A tyrosine on a short helix, just ahead of a β-strand, is the landmark of this site on a glyoxalase-like domain-containing protein from Mycobacteriales.

Target sequence: MITEIRLQSNDGESTARFWSAIFNVPAEELGDGSWRITPAGGPTVVVDTARVWETISRYVDVTVAVDSGAPDRLRALGFEVSVDGSKAVDVNGCDNTVFLVQT

Starting minibinder, 66 residues: GLPIEAPPGVDVVIIIERDEETNILTVRIYPVVGDDRYLVVEVPIDLDEDDDDYIVNIVIPLKANQ

This is the structural model for those sequences.
Amino acid sequence: MITEIRLQSNDGESTARFWSAIFNVPAEELGDGSWRITPAGGPTVVVDTARVWETISRYVDVTVAVDSGAPDRLRALGFEVSVDGSKAVDVNGCDNTVFLVQT
Amino acid sequence: GLPIEAPPGVDVVIIIERDEETNILTVRIYPVVGDDRYLVVEVPIDLDEDDDDYIVNIVIPLKANQ
């Protein structure tokens, strides 16, 4: 299984809140200024703040299995979520599309 | 697009980075063997090329443990 994913983001705090809401797990700020989200039974997500171009959204997507509450948690934090809850984007951080597959 | 998912029975680490000097976005896949990681797959994407239809899709399934 995927045990860890490391991402770069223009706004690491925003991206950390995004993945925290996806997995419903608090984000942990590390001593070097990066962020870590450690879901039970999913990959650890590590977010480094770095300058990335908008072009990442054209080349990388993520498809992730989520619980039924994930779209509403993302909406409550102000993230862009499609009407049917199947797509979300962290526009200010790491702007690749994330497809939310409810199970 | 190119789907990326962990092979059955194999744990992997995925690192996505952009090299500012070369403008290459790299998706690296490291199988985990014991305490060690070793690079097996590297997918470089040259962001300066006109290839707007090339998409890498990372698939994180519902865990199948227990």

Every structure and outcome here is a computed prediction, untested by experiment.

The binder's second strand pairs with the target's N-terminal segment, Met1 to Gln8. Its fifth strand runs from the landmark, target Tyr59, to target Ala65. Mutations are always in the binder, and each mutant is built on and compared with the baseline, the best design so far. Only mutants that rank better are carried forward.

## Mutant 1

Ile16→Lys ranks far worse. The isoleucine, on the second strand, rests against target Leu7 while its backbone pairs with target Arg6. With lysine the binder cannot be placed reliably, probably because a charge is costly in this nonpolar spot.

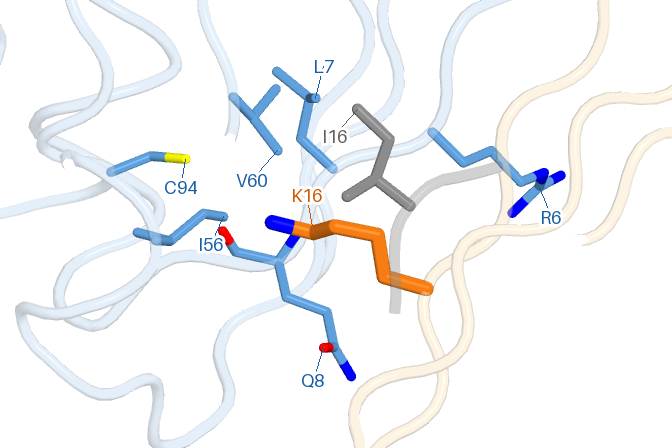
Ile16→Lys near target Arg6, Leu7 and Ile56, with the old side chain gray, the new orange and the target blue. Here and below, any dashes link polar atoms that lie close in one sampled model; the description keeps to bonds found in a majority of the models.

## Mutant 2

With Asp11→Trp, predicted binding is greatly reduced. The aspartate hydrogen-bonds to the backbone of target Met1 and touches target Thr3. No credible complex emerges with tryptophan, whose bulky ring presumably cannot replace that polar contact.

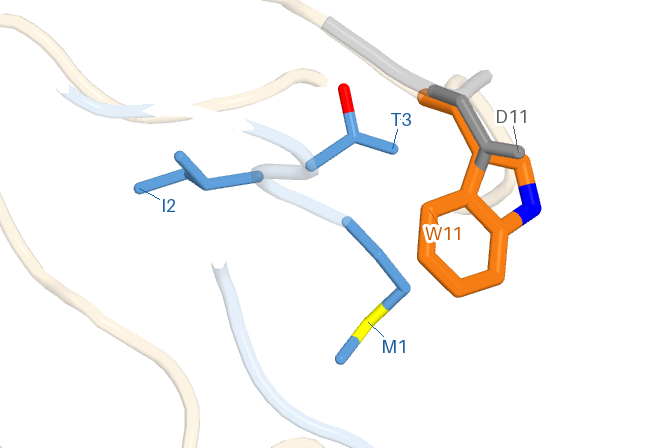
Asp11→Trp beside target Met1, Ile2 and Thr3.

## Mutant 3

Together, Arg18→Asp, Leu47→Phe and Asp52→Glu rank worse. Position 18 loses target Trp53 and the backbone of target Arg51, position 47 leaves target Tyr59, and position 52 gives up its salt bridge to target Arg58. Any of these losses could outweigh the packing gained elsewhere.

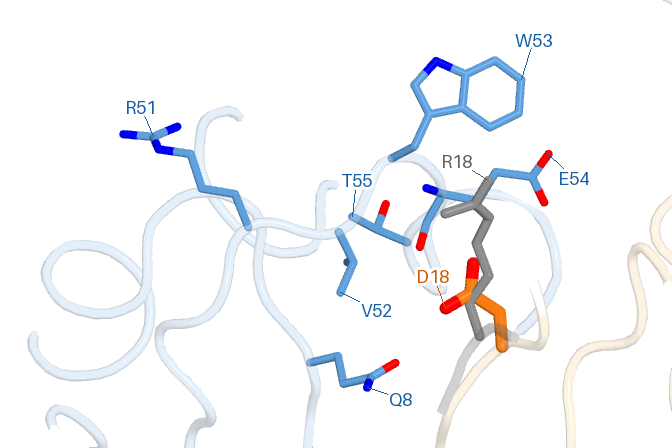
Arg18→Asp near target Gln8, Arg51 and Trp53.

## Mutant 4

Asn57→Leu with Ile60→Ser ranks far worse. On the fifth strand, Asn57 hydrogen-bonds to target Thr63, and Ile60 nestles among target Ile5, Pro43, Val62 and Val64. The mutant has no dependable placement. Small, polar serine seems ill suited to that hydrophobic pocket, though leucine also removes a hydrogen-bonding group.

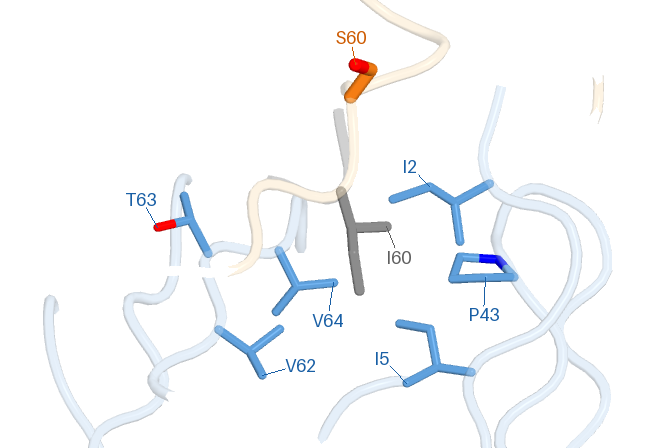
Ile60→Ser among target Ile5, Pro43, Val62 and Val64.

## Mutant 5

Arg18→Tyr, Leu62→Pro and Lys63→Pro improve predicted binding and become the baseline. Tyr18 keeps the backbone hydrogen bond to target Gln8, trading target Arg51 and Trp53 for packing against Val52 and Thr55. Pro62 adds target Thr103 to its Ala65 contact, and Pro63 stays on target Gly41. Ring packing or a stiffer tail could each explain the gain.

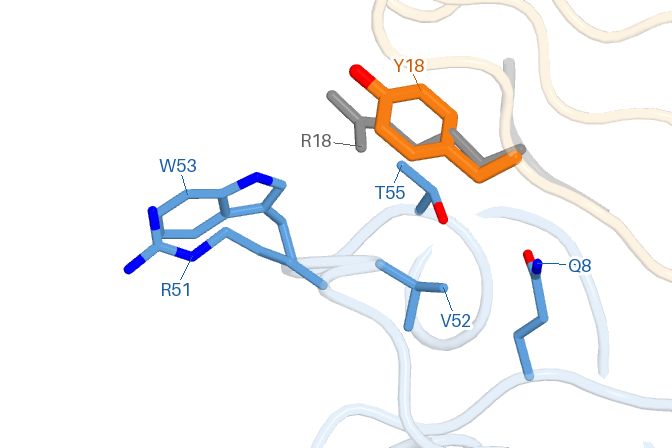
Arg18→Tyr near target Gln8, Val52 and Thr55.

## Mutant 6

Ile45→Tyr with Ile55→Thr leaves predicted binding essentially unchanged. Position 45, on the fourth strand, lets go of target Thr55 and Tyr59, while binder position 55 still only grazes the surface. New packing of binder Ile58 against target Val60 may compensate.

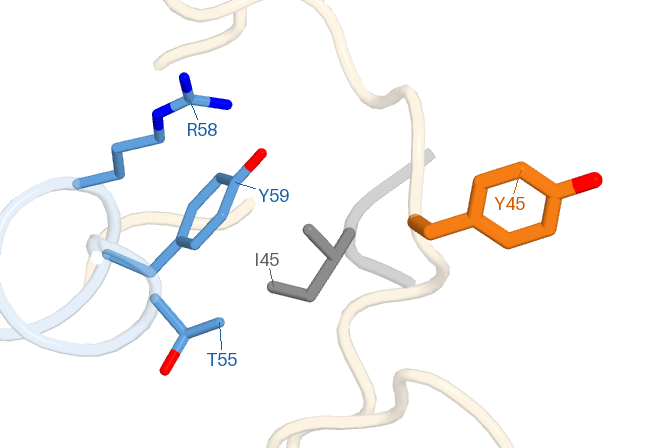
Ile45→Tyr near target Thr55, Arg58 and Tyr59.

## Mutant 7

Ile45→Ala and Pro62→Ala rank about level with the baseline. Ala45 hardly reaches target Thr55 and Tyr59, and Ala62 only brushes target Ala65 and Thr103. The packing they replace appears dispensable.

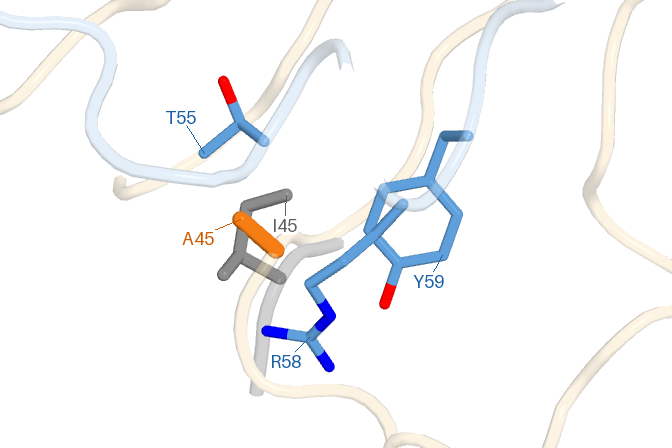
Ile45→Ala beside target Thr55 and Tyr59.

## Mutant 8

The pair Tyr18→His and Val27→Leu ranks worse. Histidine swaps target Val52 for Trp53, and binder Ile45 loses target Thr55. Position 27 remains at the fringe of target Val60. The smaller, more polar ring may fit less well, but the leucine could also contribute.

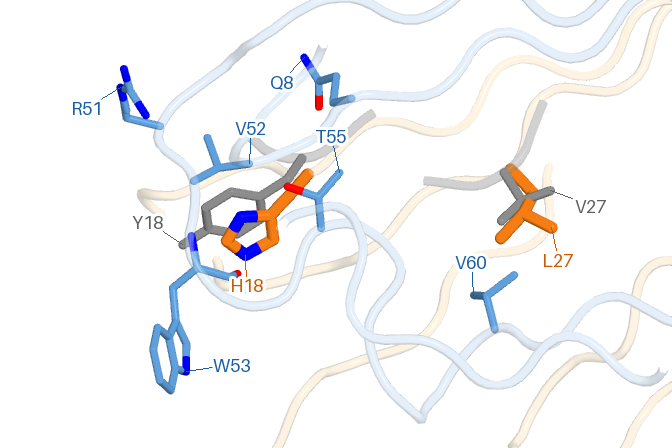
Tyr18→His and Val27→Leu with target Val52, Trp53, Thr55 and Val60.

## Mutant 9

Ile16→Tyr plus Glu49→Trp sharply reduces predicted binding. Ile16 lies against target Leu7 and Ile56, whereas Glu49, in a loop, merely skims target Arg58. The mutant's position on the target is uncertain; crowding by the tyrosine is a plausible cause.

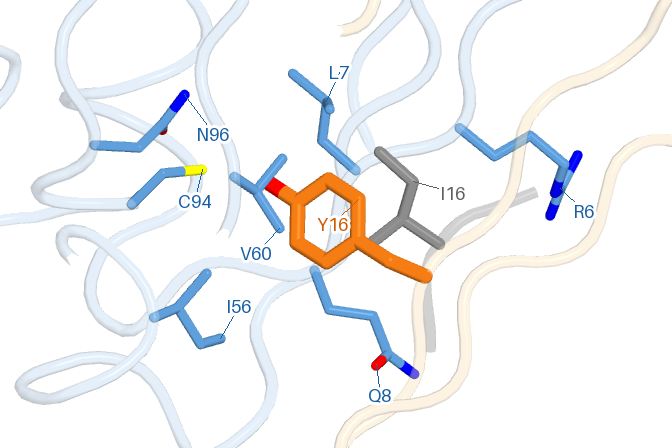
Ile16→Tyr among target Leu7, Ile56 and Val60.

## Mutant 10

Ile16→Ala with Asn57→Met ranks far worse, yielding no trustworthy complex. Alanine probably leaves a gap beside target Leu7 and Ile56, and methionine cannot reproduce the asparagine's hydrogen bonds to target Asp61 and Thr63. Either change could be responsible.

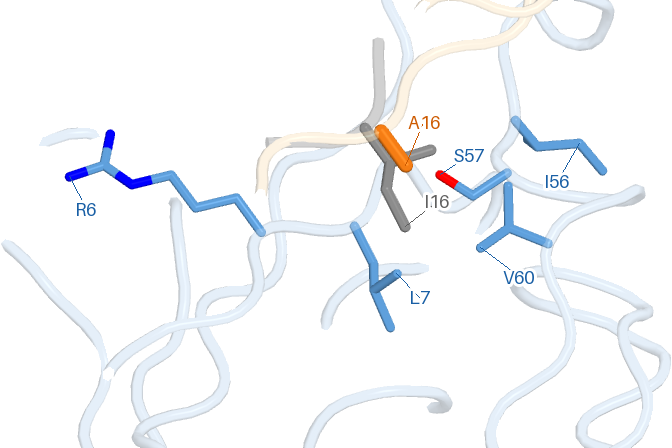
Ile16→Ala among target Leu7, Ile56 and Val60.

## Mutant 11

After Glu49→Lys and Ile55→Glu, predicted binding is about the same. Both positions move from marginal contact onto target Tyr59, and Lys49 also meets target Arg58. These and other gains may be offset along the fifth strand, where Asn57 and Ile60 lose hydrogen bonds to target Thr63 and Ala65, respectively.

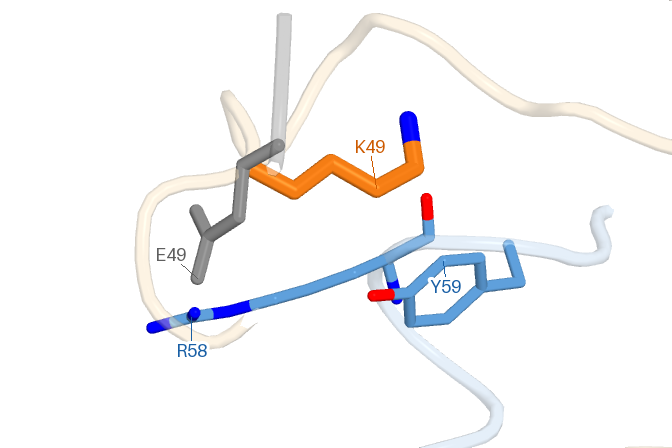
Glu49→Lys beside target Arg58 and Tyr59.

## Mutant 12

Alone, Ile55→Thr makes no appreciable difference to the ranking. Threonine settles against target Tyr59, which the isoleucine only grazed, and binder Asp51 joins it. Extra contact at this edge need not improve the prediction.

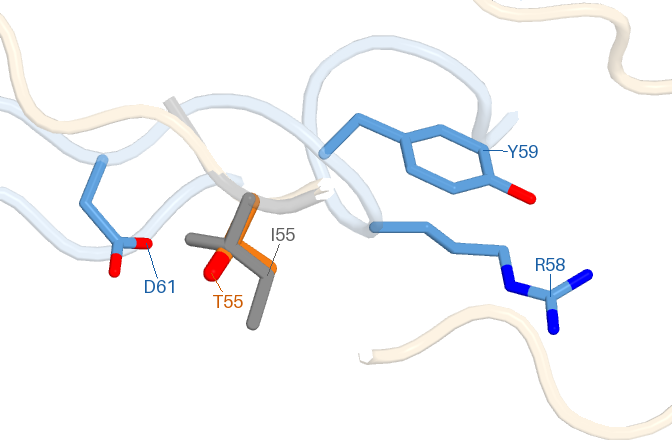
Ile55→Thr near target Arg58, Tyr59 and Asp61.

## Mutant 13

Asp11→Val with Val12→Thr ranks far worse. The original residues hold target Met1 to Thr3 through hydrogen bonds and packing, and the mutant finds no convincing fit. Valine cannot make the aspartate's side-chain hydrogen bond, and threonine brings a hydroxyl to where Val12 met target Ile2. Both may matter.

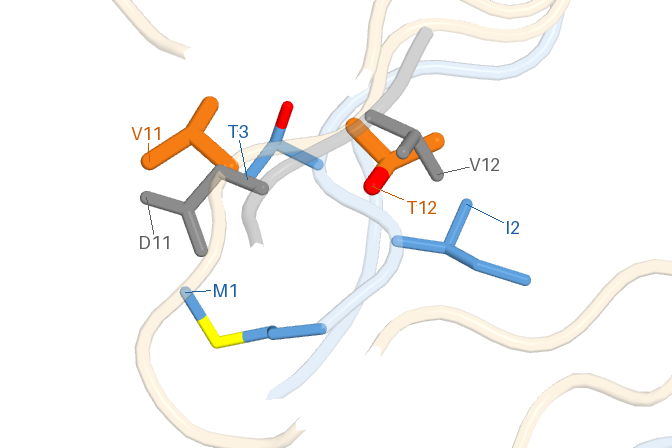
Asp11→Val and Val12→Thr along target Met1, Ile2 and Thr3.

## Mutant 14

Pro31→Ile ranks better and joins the baseline. Neither residue makes lasting contact with the target, so the effect looks indirect: isoleucine restores a backbone NH and may regularize the third strand. Elsewhere, binder Arg37 gains a salt bridge to target Glu4, and binder Ile16 and Leu47 reach target Val60 and Tyr59, respectively, although some other packing is lost.

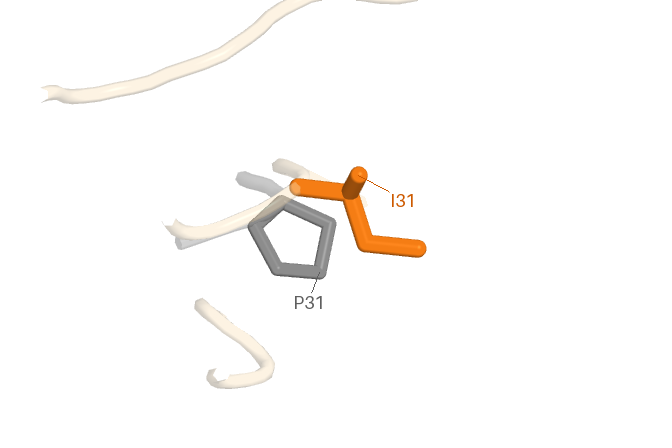
Pro31→Ile, with no target residue near enough to draw.

## Mutant 15

With Ile45→Tyr and Asp53→Gln, predicted binding is improved, and both are kept. Tyr45 retains the isoleucine's contact with target Tyr59, and Gln53 now leans on that residue too, where aspartate only skirted target Arg58. Tyr45 brought no evident gain in mutant 6, so the glutamine or the altered background may be the difference.

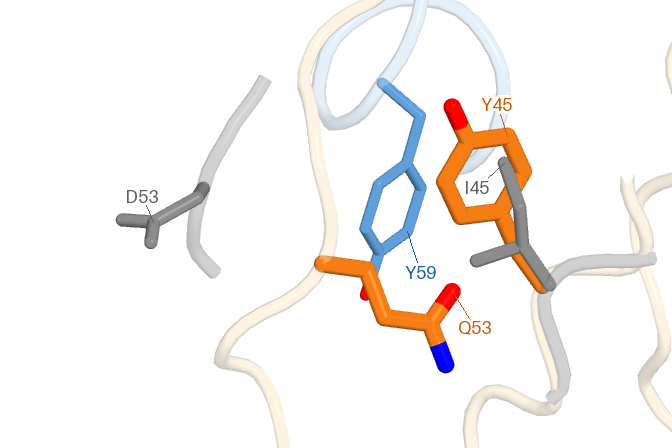
Ile45→Tyr and Asp53→Gln around target Tyr59.

## Mutant 16

Combining Ala6→Trp and Ile58→Arg greatly reduces predicted binding. Ala6 touches target Met1, and the backbone of Ile58 pairs with target Asp61 and Thr63. No reliable arrangement remains, perhaps because arginine disturbs the strand pairing or tryptophan crowds the target's N-terminus.

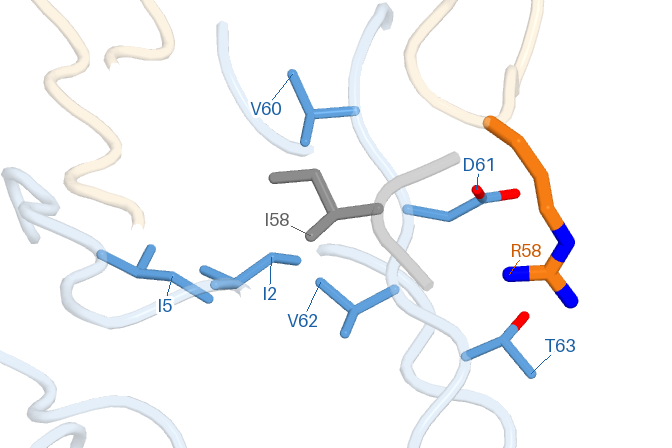
Ile58→Arg near target Val60, Asp61, Val62 and Thr63.

## Mutant 17

Val13→Leu with Glu20→Ala ranks worse. Leucine still touches target Glu4, but binder Arg37 loses its salt bridge to that residue, possibly displaced by the larger side chain. Alanine also gives up faint contacts with target Arg51 and Trp53.

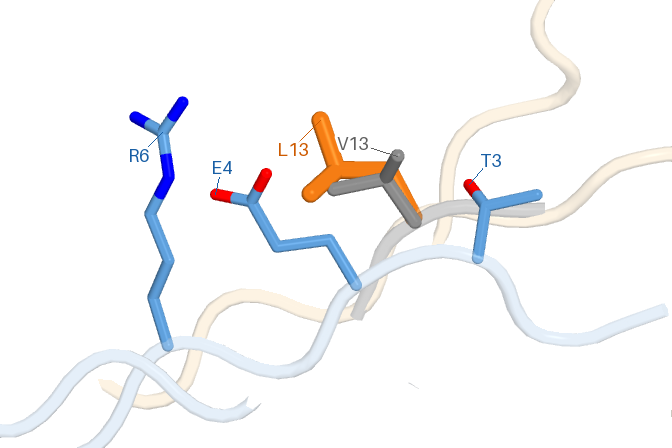
Val13→Leu near target Thr3, Glu4 and Arg6.

## Mutant 18

Val10→Ala and Ile60→Val rank far worse. Val60 keeps target Pro43 and Val64 but loses target Ile5, Trp19 and Val62, along with the backbone bond to target Ala65. Ala10 no longer pairs with target Met1. These small truncations seem to loosen both paired strands at once.

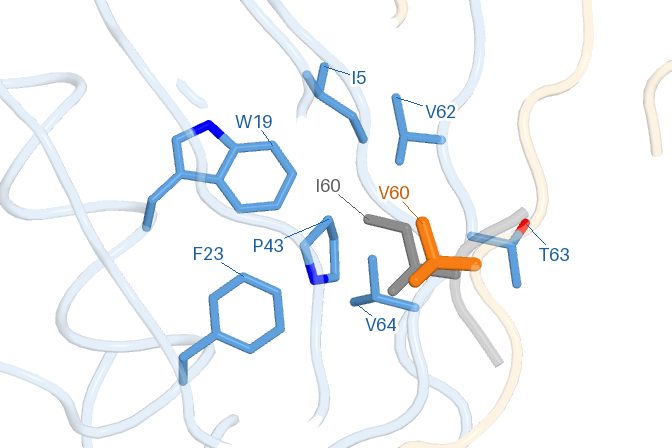
Ile60→Val among target Ile5, Trp19, Pro43, Val62 and Val64.

## Mutant 19

Ile55→Thr with Pro62→Ser ranks better and becomes the baseline. Threonine preserves the contact with target Tyr59, serine draws away from target Ala65 and Thr103, and binder Val56 and Ile58 gain packing against target Val60. The fifth strand may sit more snugly. Ile55→Thr alone was neutral on an earlier baseline, so neither mutation can take sole credit.

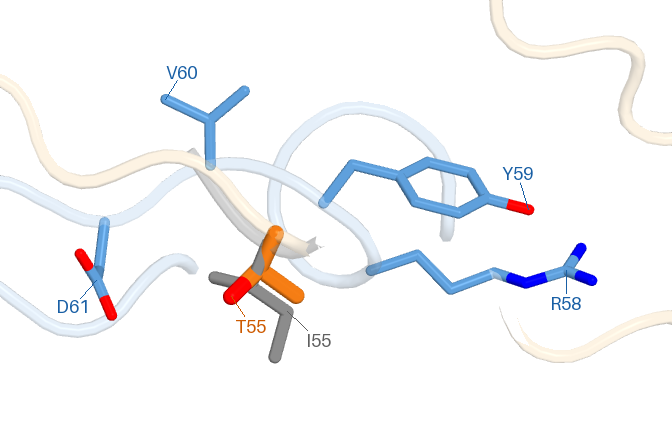
Ile55→Thr near target Tyr59, Val60 and Asp61.

## What the predictions favor

Mutant 19 is the best design overall, ranking far better than the start, with a confidently predicted interface. It carries Arg18→Tyr, Pro31→Ile, Ile45→Tyr, Asp53→Gln, Ile55→Thr, Leu62→Ser and Lys63→Pro.

Final sequence: GLPIEAPPGVDVVIIIEYDEETNILTVRIYIVVGDDRYLVVEVPYDLDEDDDQYTVNIVIPSPANQ

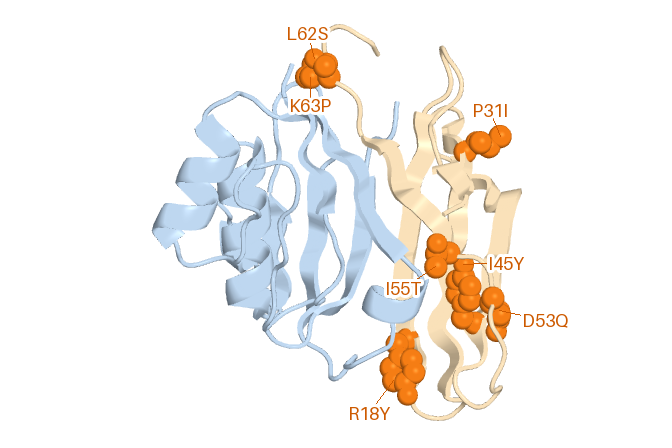
The final complex, with the target pale blue, the binder pale orange and side chains that differ from the start as orange spheres.

The predictions favor a binder that pairs its backbone with both target segments, Met1 to Arg6 and Tyr59 to Ala65, and anchors each with a branched hydrophobic side chain. Binder Ile16 lies against target Ile56, and binder Ile60 fills the pocket of target Ile5, Trp19, Pro43, Val62 and Val64. Short polar side chains at binder positions 11 and 57 add hydrogen bonds, and binder Arg37 complements target Glu4.

Around the target's helix, the better designs place tyrosine at binder position 18 and surround target Tyr59 with packing partners. Binder positions 45, 55 and 62 tolerate varied side chains, and isoleucine is preferred to proline at position 31, away from the interface.

The clearest things to avoid in the binder are lysine at 16 and tryptophan at 11. Combined mutations also argue, less directly, against resizing Ile16, shrinking Ile60, making Asn57 nonpolar, placing a charge at 58 or disturbing Val10 to Val13.